# Designing a minibinder for a FlgD/Vpr Ig-like domain

The target is a FlgD/Vpr Ig-like domain-containing protein from Candidatus Marinimicrobia.

Target sequence: MKIRHCCVIFNAAWSEGTDFITSINDEPDHILPIDHLVLRNYPNPFNPSTTLRYSLPEKSQVTLVIFDIRGNAIRTIKEGDLSSGWHEWLWDGRGESGQLVATGIYFARLQAGANSRVIKMVYLK

Starting binder: GSEYEEELREAEEEAESQRAIEALFMRNMKKMKEFRKKAKGLSREERKKLNKEYLKYLKEFIKLLATDEGVPFSPEQKEEMYEALLQ

Folding the sequences together gives this model.
Amino acid sequence: MKIRHCCVIFNAAWSEGTDFITSINDEPDHILPIDHLVLRNYPNPFNPSTTLRYSLPEKSQVTLVIFDIRGNAIRTIKEGDLSSGWHEWLWDGRGESGQLVATGIYFARLQAGANSRVIKMVYLK
Amino acid sequence: GSEYEEELREAEEEAESQRAIEALFMRNMKKMKEFRKKAKGLSREERKKLNKEYLKYLKEFIKLLATDEGVPFSPEQKEEMYEALLQ
């Protein structure tokens, strides 16, 4: 398996309202196109809390869902319409019932309008 | 390479990793849906066979996901995850 770097390339947001944090008055000649919708969590592994941080390239209706490996939706958060830019949501490691989840692998799915992103998260008690 | 060439390569590697995780998630969701469909209307013997296939699939899926992170689960942590599958 190839070791993956956790580096985030700095990129210009297109004209769609995403902030352009790395380039004041710069034209983005050297910025390659990447997906504007971003989802990450930190810390990972986590115990028991992790912050989901996500970037919206445009105002979008947002839903976040935590899944276990069986494909069960164990926590669902409907944020409604959120502005473009960066957003955060703290997951306390609890399902809908309020019970802490078991040690294991979980997925977070961000749905923003017609687009989605999924990440893998590791809970280690 | 230059600094931005390194950043470009790292972004491409992260995008590949992201697409791999999304594909694994989608494959798993489809597989779980298949298991749920197969479980409908099964005899006792058929259900025993399906449960064995289900556990085998999920154990292999856990191994695949654990390897991808580079963070090893202890034997005790793996047993906890496998026990959760029996619930």
């Amino acid at each position: 398996m190839k070791i993956r770097h956790c580096c985030v390339i700095f990129n210009a947001a297109w004209s769609e309202g995403t902030d352009f944090i790395t380039s004041i008055n710069d034209e983005p000649d050297h910025i390659l196109p990447i997906d504007h919708l971003v989802l990450r969590n930190y810390p990972n592994p986590f115990n028991p809390s992790t912050t989901l941080r996500y970037s919206l390239p445009e105002k979008s209706q947002v839903t976040l869902v935590i899944f276990d490996i069986r494909g069960n939706a164990i926590r669902t958060i409907k944020e409604g319409d959120l502005s473009s830019g960066w957003h955060e949501w703290l997951w306390d490691g609890r399902g809908e019932s309020g019970q802490l989840v078991a040690t294991g692998i979980y997925f977070a799915r961000l749905q923003a309008g017609a687009n989605s992103r999924v990440i893998k998260m590791v809970y280690l008690k | 390479g230059s600094e931005y060439e390194e950043e470009l390569r790292e972004a491409e590697e992260e995008a590949e990793s992201q697409r791999a995780i999304e594909a694994l998630f989608m494959r798993n969701m489809k597989k779980m849906k298949e298991f749920r469909k197969k479980a409908k209307g099964l005899s006792r013997e058929e259900r025993k066979k399906l449960n064995k296939e289900y556990l085998k699939y999920l154990k292999e899926f856990i191994k695949l996901l654990a390897t991808d992170e580079g963070v090893p689960f202890s034997p005790e942590q793996k047993e906890e995850m496998y026990e959760a599958l029996l619930q």

All structures and binding outcomes here are predictions from modelled interfaces, not measurements.

## Q to A at position 77

What happens when Q77, in the binder's third helix, is shortened to alanine?

Prediction: The variant is predicted to bind better. Q77 rests against target T103, whereas alanine only grazes T103 and L124. Elsewhere, binder I21 gains contact with target F107. A small side chain may let the helix settle without having to bury a polar amide. This variant becomes the template for further substitutions.

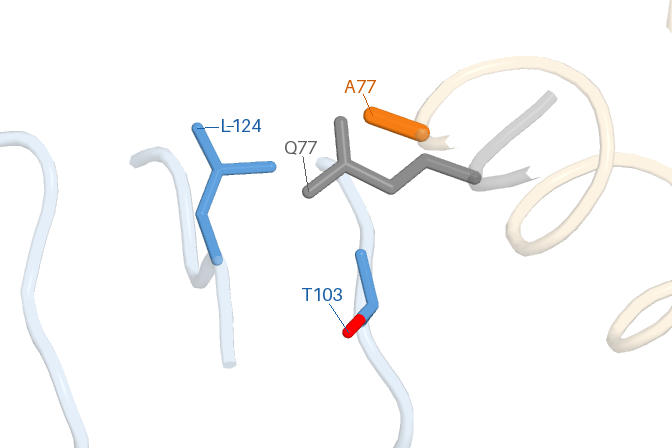
Q to A at position 77 beside target T103 and L124, with the old side chain gray, the new one orange and target residues blue. Dashes in these pictures mark polar contacts in a single prediction; a bond that most other predictions lack is treated as absent in the text.

## M to I at position 81 and L to A at position 86

How does the third helix respond to these two substitutions together?

Prediction: The pair is predicted to be damaging. M81 lies across target T103, G104 and I105, while isoleucine keeps only G104. Position 86 just brushes target R70 with either side chain. Flexible methionine may fit this surface better than branched isoleucine, though this variant cannot separate the two substitutions. The template stays.

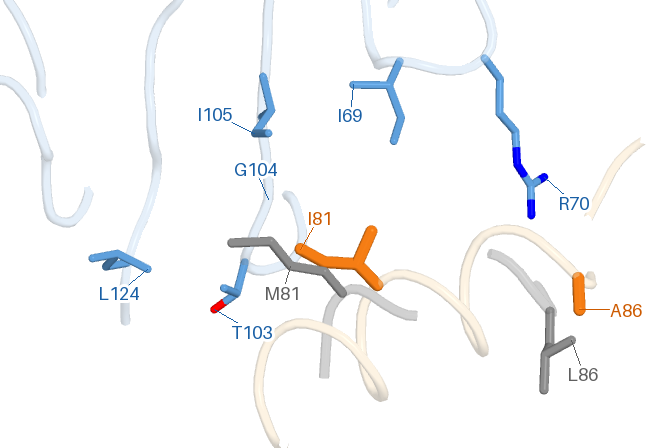
M to I at position 81 and L to A at position 86, with target I69, R70, T103, G104, I105 and L124.

## L to F at position 65 and A to Q at position 84

What do larger side chains do at these sites in the second and third helices?

Prediction: This variant is predicted to bind much worse and is dropped. L65 nestles against target I105, F107 and K120, and its backbone hydrogen-bonds to K120. Phenylalanine loses that bond and only skims I105 and K120. Glutamine at 84 improves on alanine's faint contacts, meeting target A102 and making a backbone hydrogen bond with R70. A poorly fitting ring at 65 is the likelier cause, but neither substitution is tested alone.

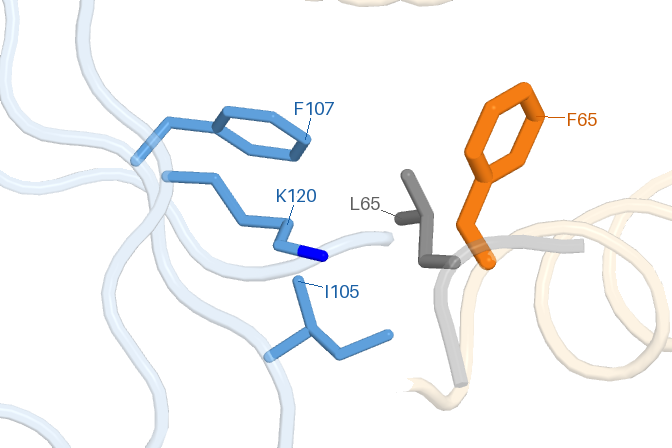
L to F at position 65, with target I105, F107 and K120.

## E to K at position 22

What follows from reversing this charge in the first helix?

Prediction: The substitution is predicted to be severely damaging, so the template is retained. E22 lies against target R117 and V118 and hydrogen-bonds to the V118 backbone. With lysine, the binder cannot be placed reliably, so there are no new contacts to interpret. Lysine cannot accept that hydrogen bond, and R117 probably repels its positive charge.

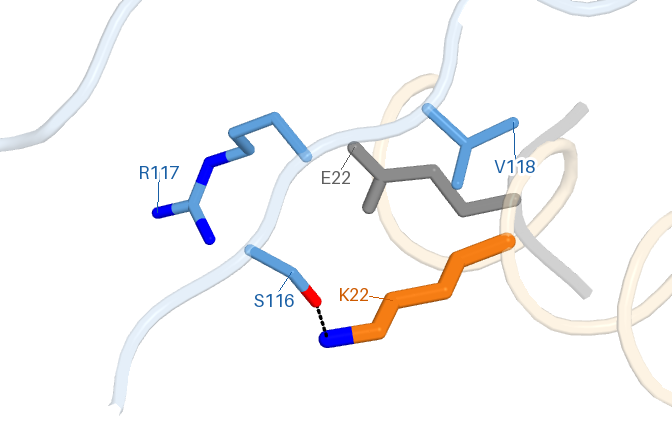
E to K at position 22, with target S116, R117 and V118.

## E to M at position 7 and A to K at position 84

How does a methionine early in the first helix combine with a lysine in the third?

Prediction: The variant is predicted to bind worse and is not kept. E7 has no stable partner, while methionine reaches target V8 and A12. Lysine at 84 leans on target A102, which alanine only grazes. Binder L85 trades its backbone hydrogen bond with target R70 for simple contact, and binder R36 gains a hydrogen bond to N72. A positive charge near R70 may be unwelcome, but either substitution could be responsible.

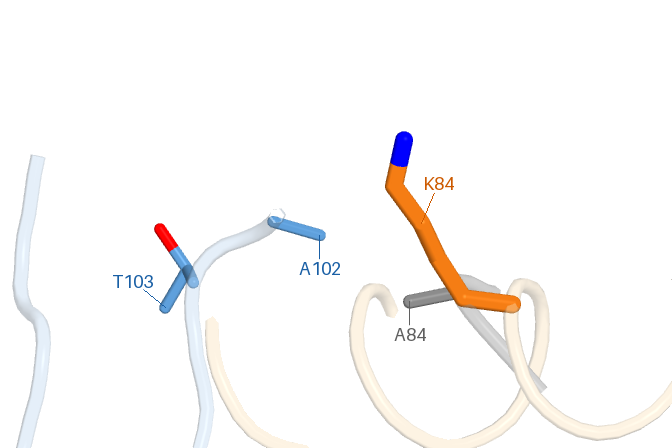
A to K at position 84, with target A102 and T103.

## G to H at position 1

Does the identity of the binder's first residue matter?

Prediction: Histidine is predicted to be tolerated. Neither residue holds a lasting contact with the target, as expected of a free chain end. Binder T67 picks up a hydrogen bond to target K120 without a clear benefit, and the template stands.

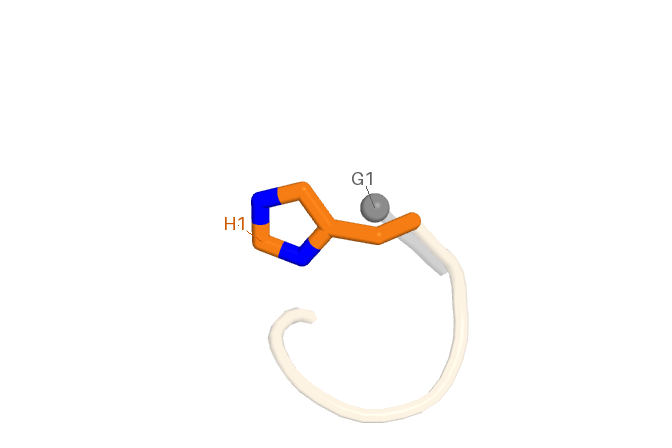
G to H at position 1, with the old binder overlaid on the new pose and no target residue close enough to draw.

## I to S at position 21

What does a small polar residue do at this point in the first helix?

Prediction: The variant is predicted to bind far worse. I21 fits against target F107, I119 and K120, while serine retains only I119. Removing so much nonpolar bulk probably leaves a gap and puts a hydroxyl on a greasy surface. The template keeps isoleucine.

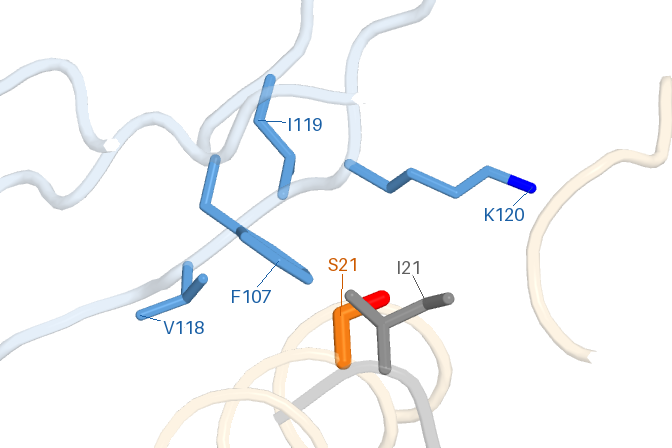
I to S at position 21, with target F107, V118, I119 and K120.

## E to N at position 7 and Y to L at position 54

What is the effect of this pair in the first and second helices?

Prediction: Predicted binding is about the same, so neither is adopted. Position 7 has no steady partner before or after. Y54 touches target R70, and leucine loses that contact. Binder I21 also loses target F107, while binder R36 gains a hydrogen bond to N72 and binder E69 a salt bridge to K120. The tyrosine contact may be dispensable, or the gains may offset its loss.

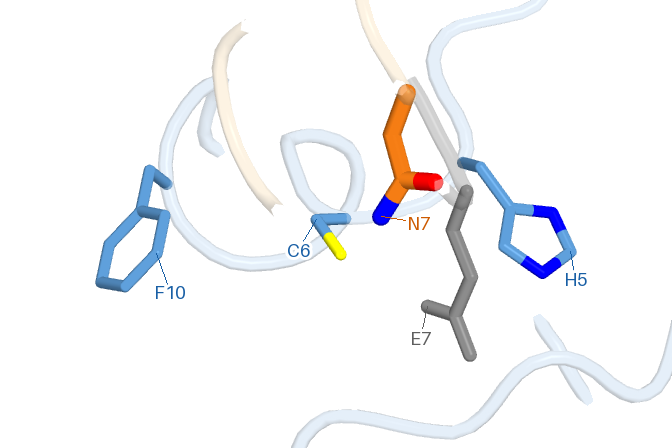
E to N at position 7, with target H5, C6 and F10.

## E to M at position 22

How does an uncharged side chain of similar length fare here?

Prediction: Methionine is predicted to be damaging, though less so than lysine. It preserves glutamate's contact with target R117 and V118, but the hydrogen bond to the V118 backbone disappears and the binder shifts. Both replacements suggest that this site needs a hydrogen-bond acceptor, ideally a negative one beside R117. E22 stays.

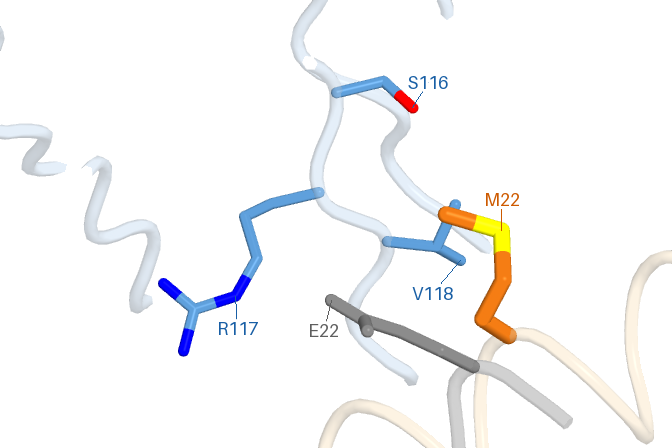
E to M at position 22, with target S116, R117 and V118.

## L to W at position 58

What happens with tryptophan in the middle of the second helix?

Prediction: This variant is predicted to bind much worse and is set aside. L58 sits against target I69, whereas tryptophan finds no steady contact. The binder moves, its M81 leaving target G104 for I69 and its V71 meeting target P45. The large ring probably cannot fit leucine's space and disturbs the seating of the helices.

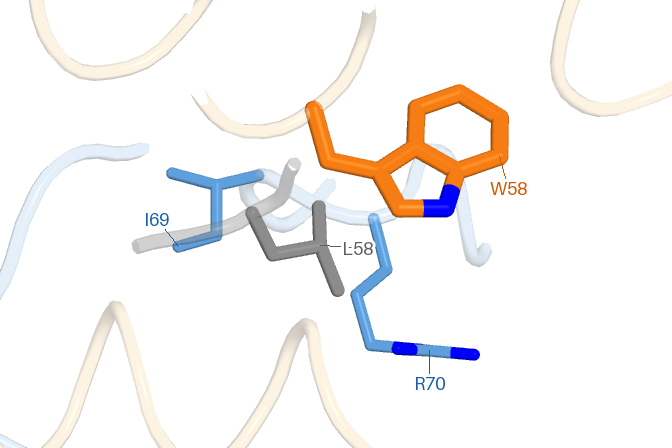
L to W at position 58, with target I69 and R70.

## E to L at position 80

What comes of replacing this third-helix acid with a hydrophobic residue?

Prediction: Leucine is predicted to be tolerated, leaving the template as it is. E80 touches and hydrogen-bonds to target T103, which leucine hardly reaches. That bond seems to contribute little, perhaps because water can readily replace it.

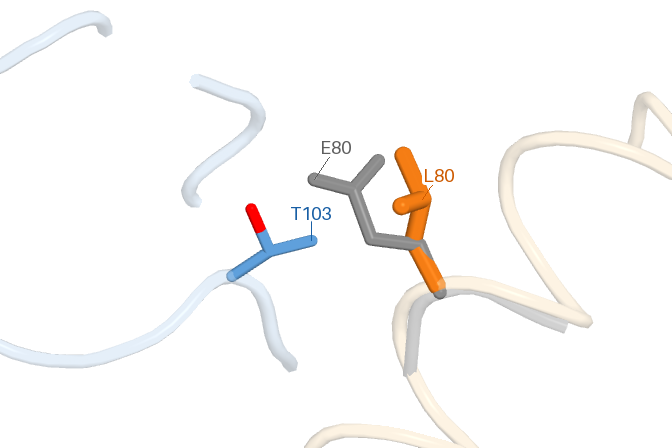
L replacing E at position 80 near target T103, with the old binder overlaid on the new pose.

## A to E at position 15 and F to Y at position 73

How do an acid in the first helix and a tyrosine in the loop before the third act together?

Prediction: The pair is predicted to be advantageous. A15 has no steady contact, but glutamate forms a salt bridge with target R117. F73 touches target V122, while tyrosine spreads across P45, V122 and L124. The binder shifts, and its A77 settles against L124. Charge pairing and broader ring contact could both help, and neither can be credited alone. This variant becomes the template.

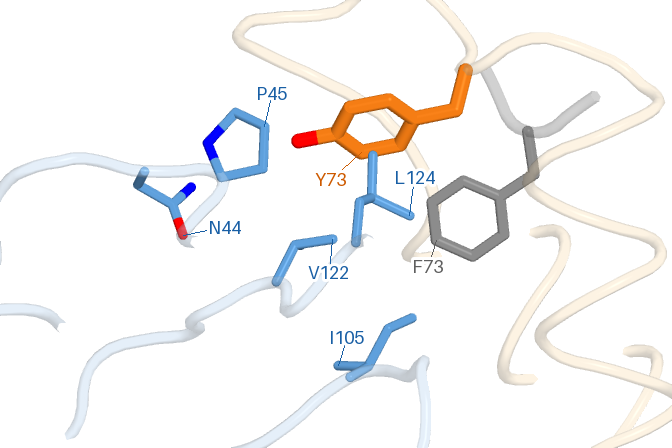
F to Y at position 73, with target N44, P45, I105, V122 and L124.

## M to I at position 81

What does this substitution do by itself in the new template?

Prediction: The variant is predicted to bind worse. Isoleucine keeps methionine's contacts with target G104 and I105 and adds L124, so local contacts do not explain the result. However, the binder shifts: its T67 loses a backbone hydrogen bond to target K120, and its Y73 leaves P45, although R36 and L85 gain contacts. As in the earlier pair, branched isoleucine may seat this helix less well. M81 is retained.

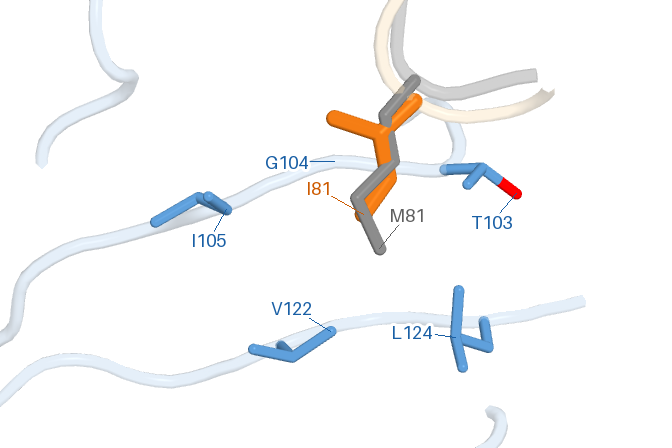
M to I at position 81, with target T103, G104, I105, V122 and L124.

## G to H at position 1 and G to P at position 70

What happens when the terminal glycine and one in the loop after the second helix are both replaced?

Prediction: The combination is predicted to be damaging and is not kept. Neither position holds the target before or after, yet the binder shifts. Its T67 loses the backbone bond to target K120 and its Y73 loses P45, while its R36 and E69 gain polar contacts. Since H1 alone is tolerated in the earlier template, proline is the likelier cause, perhaps by restricting the loop's shape.

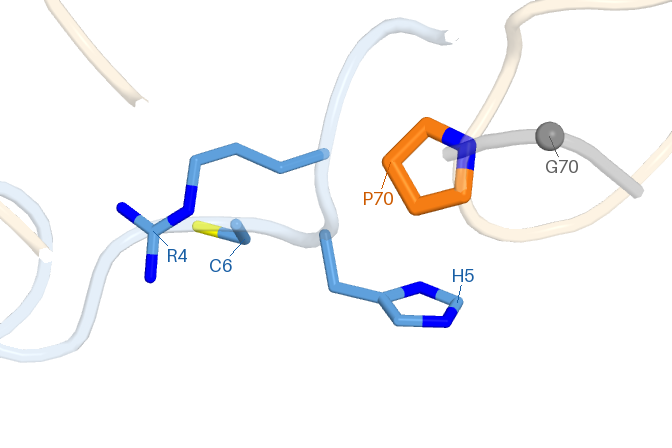
G to P at position 70, with target R4, H5 and C6 and the old binder overlaid on the new pose.

## S to L at position 2

Does a hydrophobic residue at the start of the first helix change anything?

Prediction: The variant is predicted to bind about equally well. Neither serine nor leucine engages the target consistently, so the extra nonpolar surface apparently goes unused. The template is unchanged.

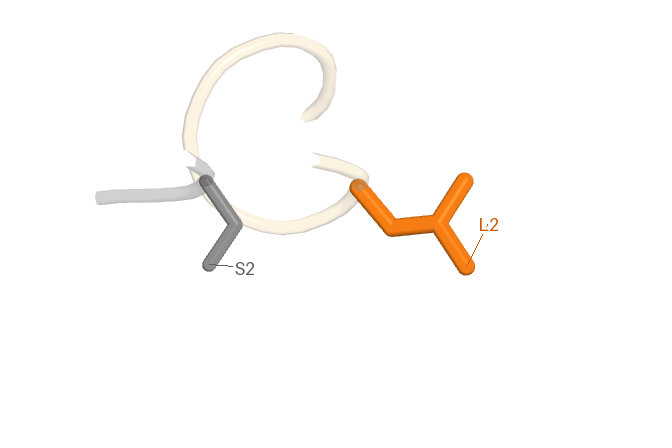
S to L at position 2, with the old binder overlaid on the new pose and no target residue close enough to draw.

## E to R at position 80

How is a charge reversal received in the third helix?

Prediction: Arginine is predicted to be tolerated and is not carried forward. E80 rests on target T103, whereas arginine hydrogen-bonds to the backbone of target K125 as the binder shifts. With leucine also accepted, this position appears to have little preference.

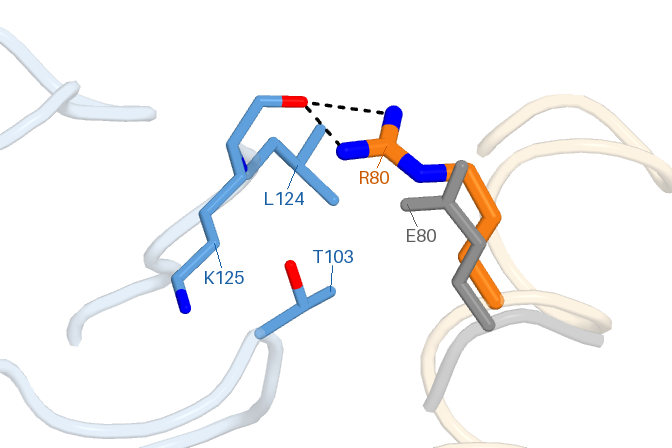
E to R at position 80, with target T103, L124 and K125.

## The resulting design

The best design carries Q to A at position 77, A to E at position 15 and F to Y at position 73. It is predicted to bind better than the starting binder, and its interface is modelled with confidence.

Final sequence: GSEYEEELREAEEEEESQRAIEALFMRNMKKMKEFRKKAKGLSREERKKLNKEYLKYLKEFIKLLATDEGVPYSPEAKEEMYEALLQ

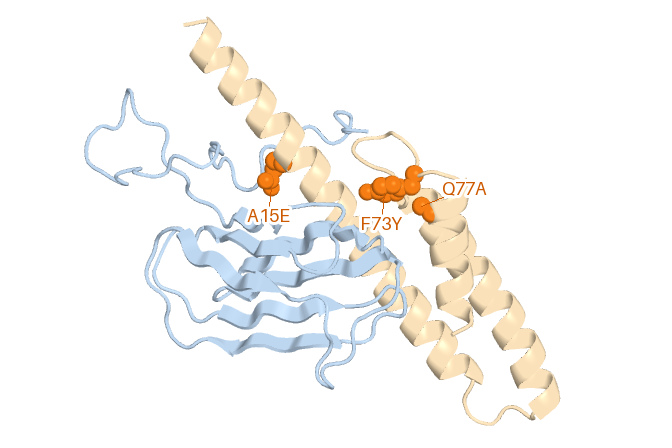
The final complex, with the target pale blue, the binder pale orange and side chains that differ from the start as orange spheres.

## What this target wants

The predictions favor close-fitting hydrophobic side chains over target F67, I69, I105, F107 and I119. Binder I21, L58 and L65 appear central, joined by the untested F25, M29, F61 and I62. Toward the target's C-terminal end, they favor flexible M81, small A77 and aromatic Y73.

Acids suit the neighboring arginines. Binder E22 pairs with target R117 and bonds to the V118 backbone, E15 also pairs with R117, and E14 pairs with R40. The support for E15 and Y73 applies to them as a pair.

Binder positions 1, 2 and 80 appear permissive. The predictions argue against serine at 21, lysine or methionine at 22, tryptophan at 58 and isoleucine at 81. Less certainly, because they appear only in pairs, phenylalanine at 65, proline at 70 and long side chains at 84 also look best avoided.